User: The target is a DUF1569 domain-containing protein from Chitinophaga: MIALFPLSQPATLAAVLEKLQPDTTPAWGRMNAQQMIEHLDGIVRHSASDEGTEILSPEETLPKLRRWLETDKPLPKDFMNPVYKDRPPAHPDLETAIRSLHEGLAHFHQVYDLHPEHTSPHPVFGYLDYEGWLRFHQKHFRHHLTQFGLLEE

The starting binder is a nanobody: QVQLQESGGGLVQPGGSLRLSCAASGFTLEDNAVYWVRQAPGEGREWVSVISWLLEGPYYADSVKGRFTIARDNVKNTLYLLMDSLKSDDTAVYYCAALLLEGYGIRWSLHWGQGTQVTVSS

Co-folded model of the target and the binder:
Amino acid sequence: MIALFPLSQPATLAAVLEKLQPDTTPAWGRMNAQQMIEHLDGIVRHSASDEGTEILSPEETLPKLRRWLETDKPLPKDFMNPVYKDRPPAHPDLETAIRSLHEGLAHFHQVYDLHPEHTSPHPVFGYLDYEGWLRFHQKHFRHHLTQFGLLEE
Amino acid sequence: QVQLQESGGGLVQPGGSLRLSCAASGFTLEDNAVYWVRQAPGEGREWVSVISWLLEGPYYADSVKGRFTIARDNVKNTLYLLMDSLKSDDTAVYYCAALLLEGYGIRWSLHWGQGTQVTVSS
């Protein structure tokens, strides 16, 4: 099974997201549709930033975790499912959140095109370069798009 | 609310055994990376053991391999650390921790319990 959702073509994502409605419910987890989009956008923008995060995996496990990232295995269900409380959304509506996500992806690609040696930390996988982050995002998008019924298993 | 509560620490002689427990609420231990971490007096935190869904089994720091066992009871949502053959340099506060995604889904953080003291002394 291919666990990657291609992110090189904005039209592919746009076509899949046409089916997403504000009241679309997930098959698992606790996010609503807009929270899911904002979650993806936040992680994408983090990957392109100079903002750090603590690497929480033991150093000895990082090579094995990065090798897992190279496999075709999907993220397991409830992988780091957000623990939400009632908090205001970052955007006024789903359409605006989706537009922000497209902008975040374009920014991600541009940052690494301009700075191909850039790395930023993932709390589980450690420091990732463009290829590592792209692979994570493609698994991560497939995971959440499937969670919300927009892709077949 | 997310909570982690350790128990089972105490004073033990070298060569002794203890079982630490960590009761979790507000999330499912089975679906998250979970850790035992210790901090000796005057030192930084040192990871001890981890269960993660991306690793094909528990991982242990070299200093505890063969002596400590991490286990998870999914029915009770409780993490354990079984410590055998304890040495004086195992003396530390032991924390359980879980890696969770919080807020609007844009921050990762390790959630910590309050810790339980283990003292190995003759």
């Amino acid at each position: 099974m291919i666990a990657l959702f291609p992110l090189s073509q904005p039209a592919t994502l746009a076509a899949v997201l046409e089916k997403l409605q504000p009241d679309t419910t997930p098959a698992w987890g606790r996010m609503n549709a807009q929270q899911m989009i904002e979650h993806l956008d936040g992680i994408v923008r983090h990957s392109a930033s100079d903002e750090g995060t603590e690497i929480l995996s033991p150093e000895e496990t990082l090579p094995k975790l990065r090798r897992w990232l190279e496999t075709d295995k999907p993220l397991p269900k409830d992988f780091m499912n957000p623990v939400y409380k009632d908090r205001p959304p970052a955007h006024p509506d789903l359409e605006t959140a989706i537009r922000s996500l497209h902008e975040g992806l374009a920014h991600f690609h541009q940052v690494y095109d301009l700075h191909p040696e850039h790395t930023s930390p993932h709390p589980v996988f450690g420091y990732l370069d463009y290829e590592g982050w792209l692979r994570f995002h493609q698994k991560h998008f497939r995971h959440h798009l499937t969670q919300f019924g927009l892709l077949e298993e | 609310q997310v909570q982690l509560q350790e128990s089972g620490g105490g004073l033990v002689q070298p060569g002794g055994s203890l079982r630490l427990s960590c009761a979790a609420s507000g999330f499912t231990l089975e679906d998250n990376a979970v850790y035992w971490v210790r901090q000796a007096p005057g030192e930084g935190r040192e990871w001890v053991s981890v269960i993660s869904w991306l690793l094909e089994g528990p991982y242990y720091a070299d200093s505890v391999k063969g002596r400590f066992t991490i286990a998870r009871d999914n029915v009770k949502n409780t993490l354990y650390l079984l410590m055998d053959s304890l040495k004086s340099d195992d003396t530390a506060v032991y924390y359980c921790a879980a890696l969770l995604l919080e807020g609007y889904g844009i921050r990762w953080s390790l959630h910590w319990g309050q810790g339980t003291q283990v003292t190995v002394s003759s």

Where do they meet?

Advisor: The binder's CDR2 loop faces a hydrophobic patch around target Leu65, Trp68 and Phe79. CDR3 reaches target Met80, His122 and Pro123, while CDR1 lies beside target Asp78. Numbering runs sequentially along each chain, without an antibody scheme. All structures and outcomes here come from computation, not experiment.

User: What do Leu54→Asn in CDR2 and Leu101→Gln in CDR3 do together?

Advisor: This variant is predicted to bind better and becomes the current lead. Asn54 keeps target Leu65 and Trp68 but leaves Phe79 and Phe125, and Gln101 loses a backbone hydrogen bond to target Val83. Elsewhere, binder Asp31 gains a hydrogen bond to target Asp78, and binder Ile106 meets target Pro123. Those gains may outweigh the losses, though neither swap can be credited alone.

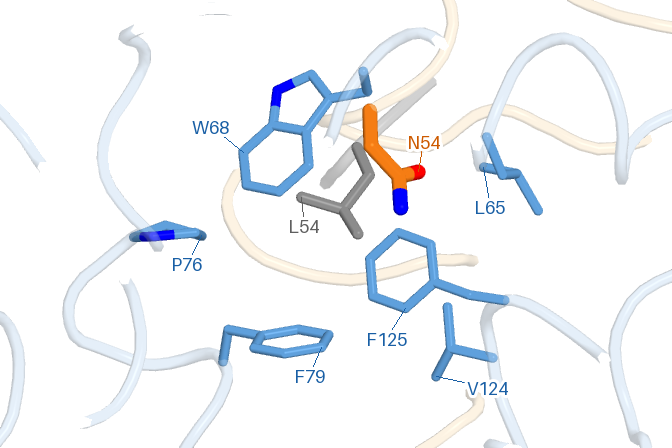
Leu54→Asn, with the old side chain gray, the new one orange and target residues, including Leu65, Trp68 and Phe79, blue. Dashes in these pictures mark polar contacts in a single prediction; only those that persist from model to model count as bonds in the text.

User: And Leu110→Phe in CDR3?

Advisor: Predicted binding is stronger, so the swap is kept. Leu110 has no stable partner in the current lead, whereas Phe110 rests against target Leu56. The larger ring probably reaches that nonpolar side chain more easily.

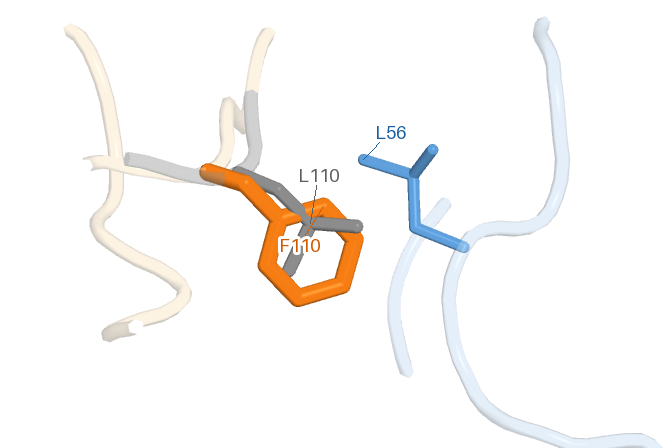
Leu110→Phe beside target Leu56.

User: What about Leu99→Gln with Ile106→Val, both in CDR3?

Advisor: The pair is predicted to impair binding greatly and is dropped. Position 99 still touches target Leu56. Valine, one carbon shorter than isoleucine, keeps target His46 and Pro123 but loses Ile43, Thr53, His122 and Trp133. Poorer filling there could be responsible, as could placing a polar amide against leucine.

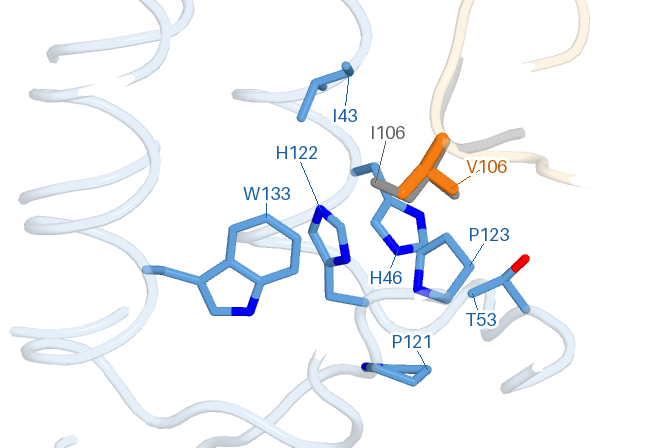
Ile106→Val among target Ile43, His46, His122 and Pro123.

User: How do Asp31→Glu and Tyr35→Asn fare in CDR1?

Advisor: They are expected to hurt, so the current lead stands. Glu31 reproduces aspartate's contacts with target Pro76 and Asp78, including the closeness of two negative charges. Asn35 only grazes target Pro58, where tyrosine sits snugly. Aromatic rings pair well with proline, so that loss may matter despite new hydrogen bonds to target Asp78.

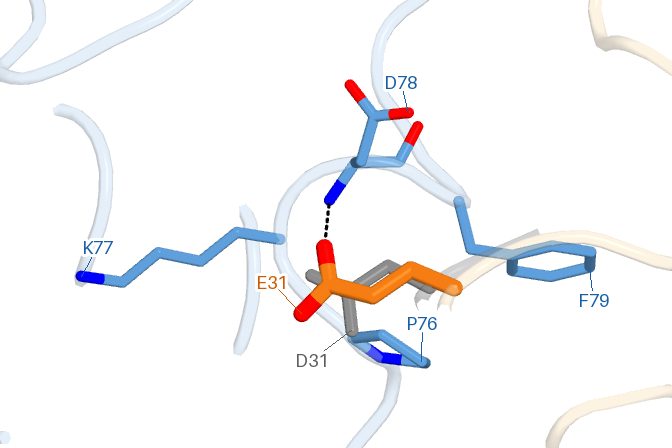
Asp31→Glu near target Pro76 and Asp78.

User: What happens with Leu55→Tyr in CDR2?

Advisor: Predicted binding is about the same, and the swap is not kept. Leucine touches target Lys64 and Leu65, while tyrosine lies against target Lys73, apparently an even trade.

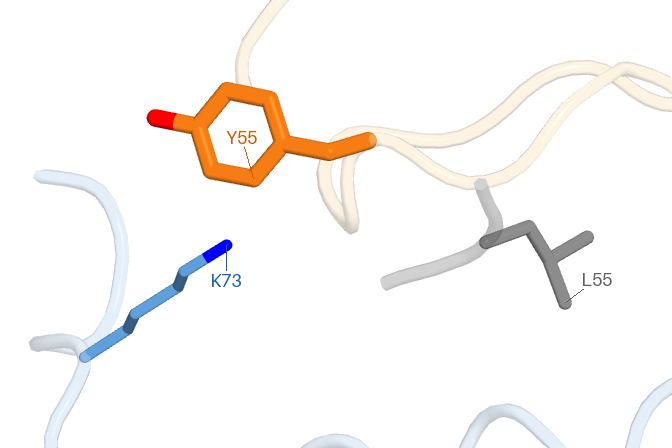
Leu55→Tyr near target Lys73, with the old binder superimposed on the new pose.

User: And Tyr104→Phe in CDR3?

Advisor: It is expected to make little difference, so tyrosine stays. Phenylalanine retains target Val83 and Arg87, adding contact with target Gln35 and a backbone hydrogen bond to target His39. The hydroxyl seems dispensable.

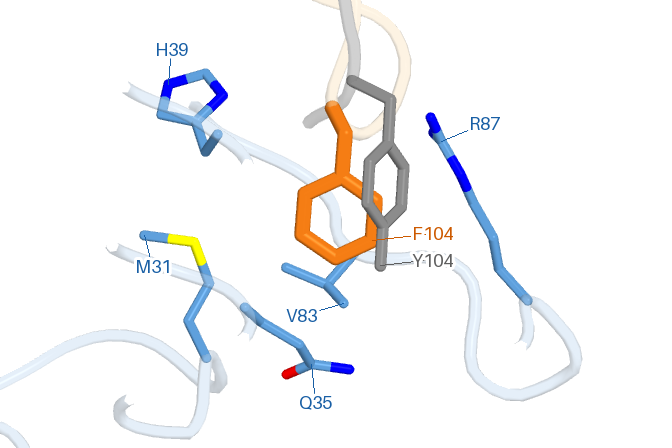
Tyr104→Phe with target Gln35, His39, Val83 and Arg87.

User: What of Trp53→Tyr in CDR2 plus Gly105→Ala in CDR3?

Advisor: This variant is predicted to bind worse and is set aside. Tyr53 keeps target Trp68, Pro76 and Phe79 but loses Leu75. Position 105 only brushes target Ile43 either way. The cause could be the smaller ring or the loss of glycine's backbone freedom.

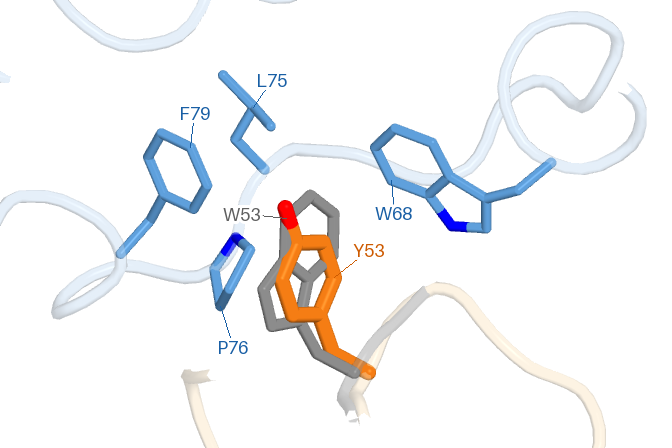
Trp53→Tyr beside target Trp68, Leu75, Pro76 and Phe79.

User: Suppose Trp53→Val is combined with Ile106→Val?

Advisor: Predicted binding is far weaker, and neither swap is kept. No reliable bound arrangement emerges, so the new contacts are unknown. In the current lead these side chains occupy separate patches, around target Trp68 and Pro123, and shrinking both plausibly loosens two anchors at once.

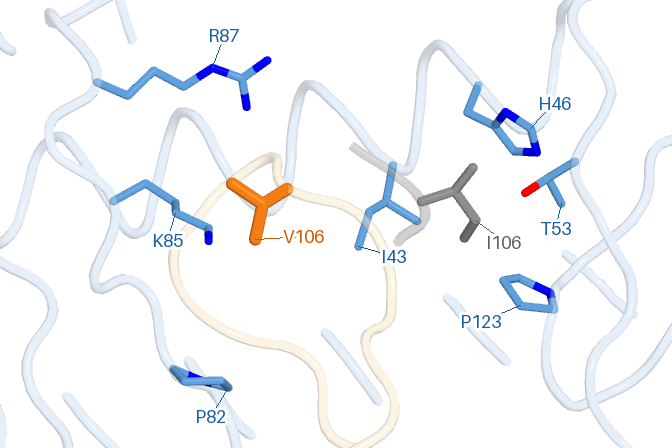
Ile106→Val near target Ile43, His46 and Pro123, with the variant superimposed on the earlier design's pose.

User: What does Leu100→Asp do in CDR3?

Advisor: It is predicted to diminish binding sharply, so leucine remains. Leu100 nestles against target Met80, which aspartate hardly reaches, and binder Trp108 also loses target His122. A charged group that prefers water is probably a poor neighbor for methionine.

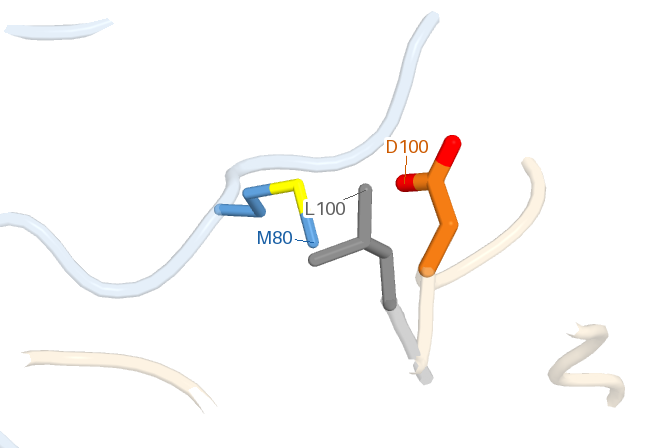
Leu100→Asp beside target Met80.

User: How about Asn32→His in CDR1 with Leu55→Gln in CDR2?

Advisor: Together they are predicted to boost binding, and this variant becomes the current lead. Asn32 hydrogen-bonds to the target backbone at Met80, while His32 does so at target Asp78 and also leans against that residue. Gln55 leaves target Lys64 and Leu65 and just skims Lys73. Meanwhile binder Trp53 gains target Leu65 and Phe125, and binder Leu99 gains target Val124. The benefit may come partly from this resettling, with neither swap isolated.

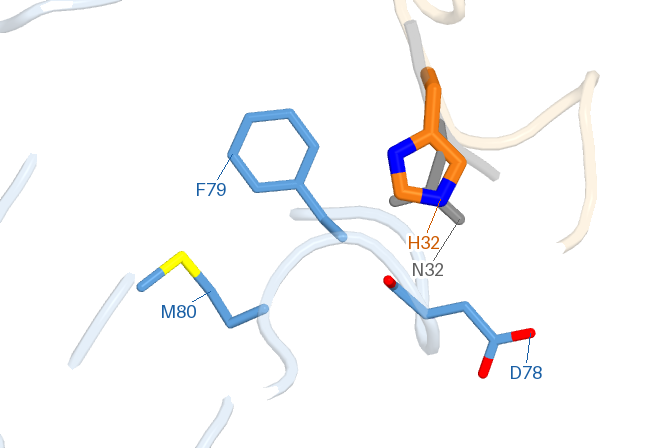
Asn32→His alongside target Asp78, Phe79 and Met80.

User: And Ser52→Lys in CDR2 with Ser109→Lys in CDR3?

Advisor: The pair is expected to hurt and is left out. Lys52 makes fuller contact with target Leu65, while position 109 stays marginal to target Leu56. However, binder His32 loses its hydrogen bond to target Asp78, and contacts with target Glu60 and Val124 are lost. The long, charged side chains may unsettle the surrounding fit.

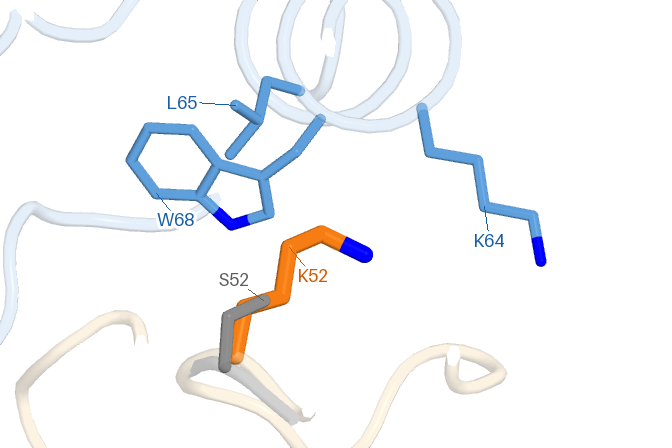
Ser52→Lys near target Lys64, Leu65 and Trp68.

User: What follows from Ile106→Leu and Trp108→Tyr in CDR3?

Advisor: Predicted binding is weaker, so the current lead holds. Leu106 touches the same residues as isoleucine. Tyr108 keeps target Pro123 and Val124 but loses Phe79, Met80 and His122. This suggests that one ring cannot span what tryptophan's two do, although leucine's different branching could contribute.

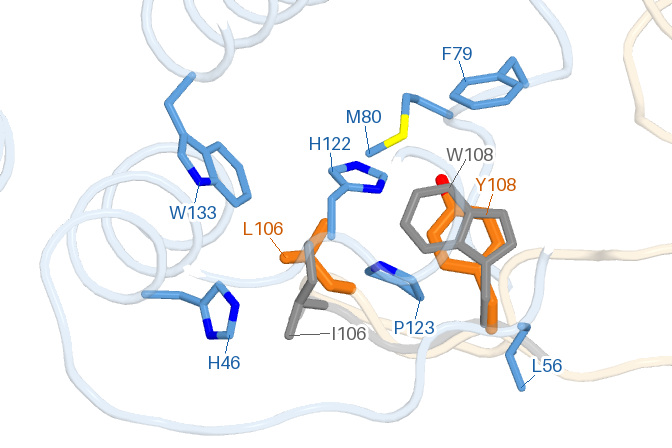
Ile106→Leu and Trp108→Tyr among target His46, Phe79, Met80, His122 and Pro123.

User: What about Trp53→Ala with Asn54→Leu?

Advisor: This variant is predicted to bind worse and is not adopted. Trp53 contacts target Leu65, Trp68, Pro76, Phe79 and Phe125, whereas alanine scarcely reaches Pro76. Leu54 takes over those same partners, which may partly compensate for the missing tryptophan.

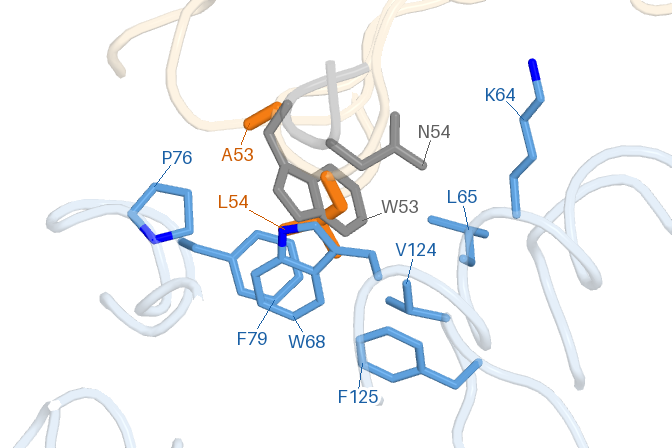
Trp53→Ala and Asn54→Leu with target Leu65, Trp68, Pro76, Phe79 and Phe125.

User: And Trp108→Tyr with Phe110→Leu?

Advisor: They are predicted to impair binding severely, and both are discarded. Tyr108 again loses target Phe79 and Met80, while Leu110 has no lasting hold on target Leu56. A new salt bridge from binder Glu102 to target Lys85 apparently cannot make up for the lost nonpolar contact.

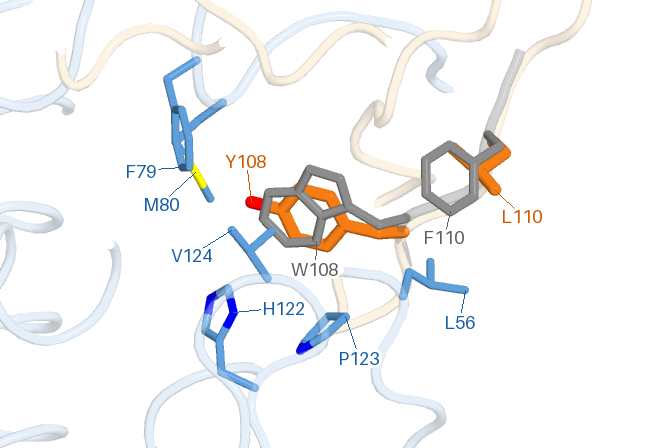
Trp108→Tyr and Phe110→Leu near target Leu56, Phe79, Met80 and Pro123.

User: What does Trp53→Val do alone?

Advisor: Predicted binding is much weaker, so tryptophan stays. Of its partners, valine retains only target Phe79. This swap isolates position 53 and suggests that the patch needs a broad hydrophobic side chain to cover it.

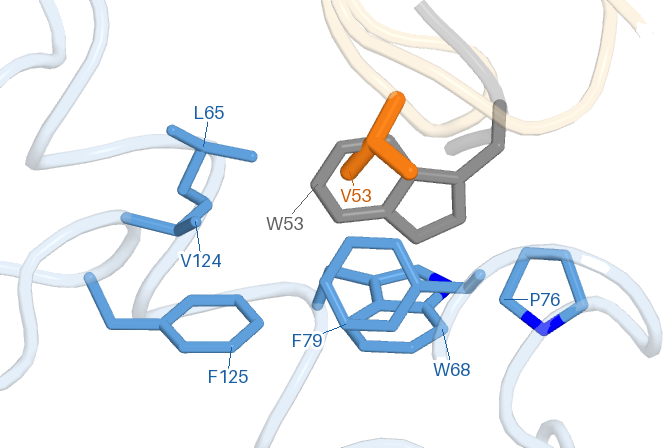
Trp53→Val among target Leu65, Trp68, Phe79 and Phe125.

User: And Tyr104→Val?

Advisor: Predicted binding is essentially unchanged, and the current lead remains. Valine still contacts target Tyr84 and Arg87, though without tyrosine's hydrogen bond to the arginine. Neither that bond nor the ring appears essential.

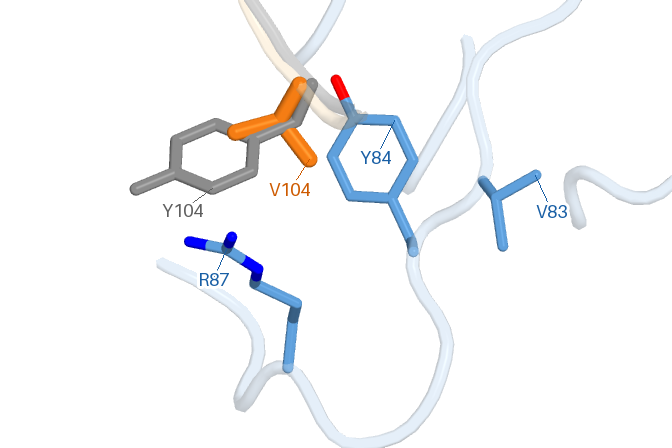
Tyr104→Val beside target Val83, Tyr84 and Arg87.

User: How does Tyr59→Trp fare in CDR2?

Advisor: It is expected neither to help nor to hurt, and is not carried forward. The larger ring keeps target Thr61 and exchanges target Lys64 for Glu60, seemingly shifting the contact without improving it.

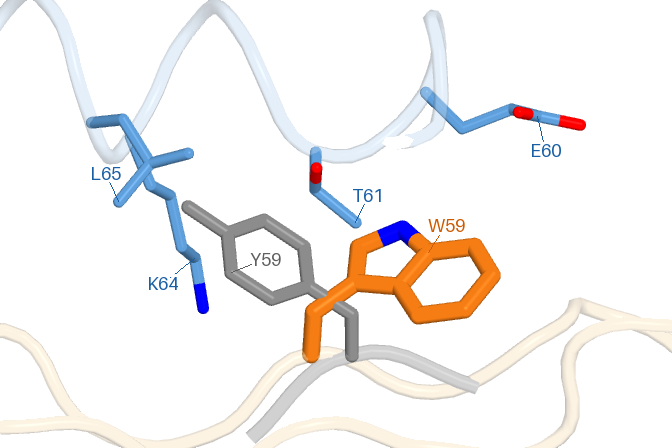
Tyr59→Trp near target Glu60, Thr61 and Lys64.

User: What about Asp31→Ala with Asn54→Gly?

Advisor: The pair is predicted to diminish binding and is dropped. Ala31 removes a negative charge near target Asp78 but also the hydrogen bond to its backbone. Gly54 has no side chain to meet target Trp68. Those losses may outweigh any relief from repulsion.

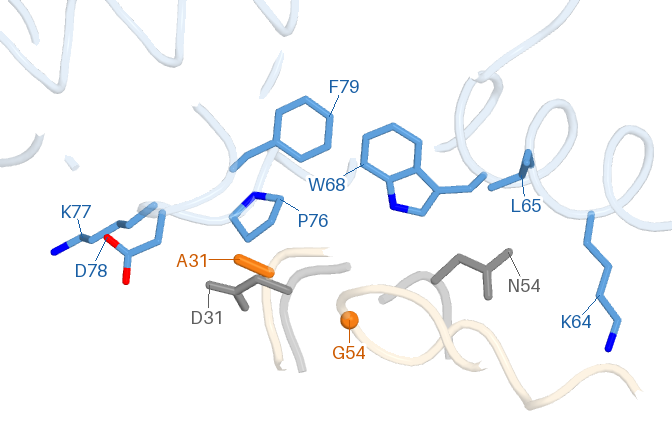
Asp31→Ala and Asn54→Gly with target Trp68, Pro76 and Asp78.

User: Which design comes out best overall?

Advisor: The current lead, carrying Asn32→His, Leu54→Asn, Leu55→Gln, Leu101→Gln and Leu110→Phe, is predicted to bind far better than the start, with a confidently modelled interface: QVQLQESGGGLVQPGGSLRLSCAASGFTLEDHAVYWVRQAPGEGREWVSVISWNQEGPYYADSVKGRFTIARDNVKNTLYLLMDSLKSDDTAVYYCAALLQEGYGIRWSFHWGQGTQVTVSS

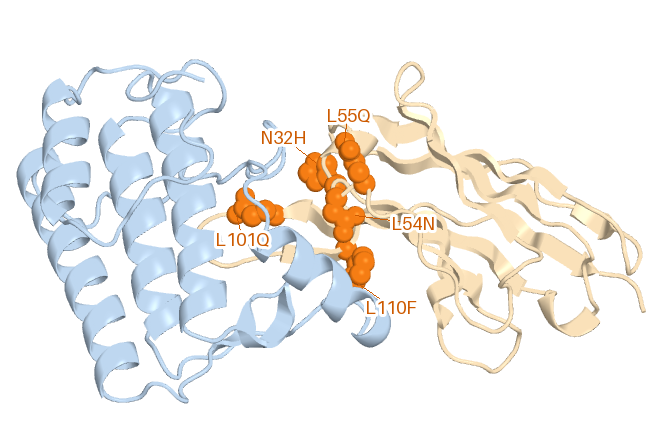
The whole final complex, with the target pale blue, the binder pale orange and side chains that differ from the start as orange spheres.

User: So what does this target want from a binder?

Advisor: The predictions favor well-fitted hydrophobic side chains at a few binder positions. Single swaps give the clearest support to Trp53 on the patch around target Trp68 and Phe79, Leu100 against target Met80, and Phe110 against target Leu56. Paired swaps also point to binder Ile106 and Trp108 around target His122 and Pro123, and more tentatively to binder Tyr35 on target Pro58.

Around these anchors, the predictions favor binder Asp31 and His32 hydrogen-bonding to the backbone of target Asp78, and they accommodate polar amides at binder positions 54, 55 and 101, all on evidence from paired swaps. Binder position 59 accepts another large ring, and 104 accepts phenylalanine or valine. The predictions argue against shrinking the anchors, putting a negative charge at binder position 100, or adding lysines at 52 and 109 together.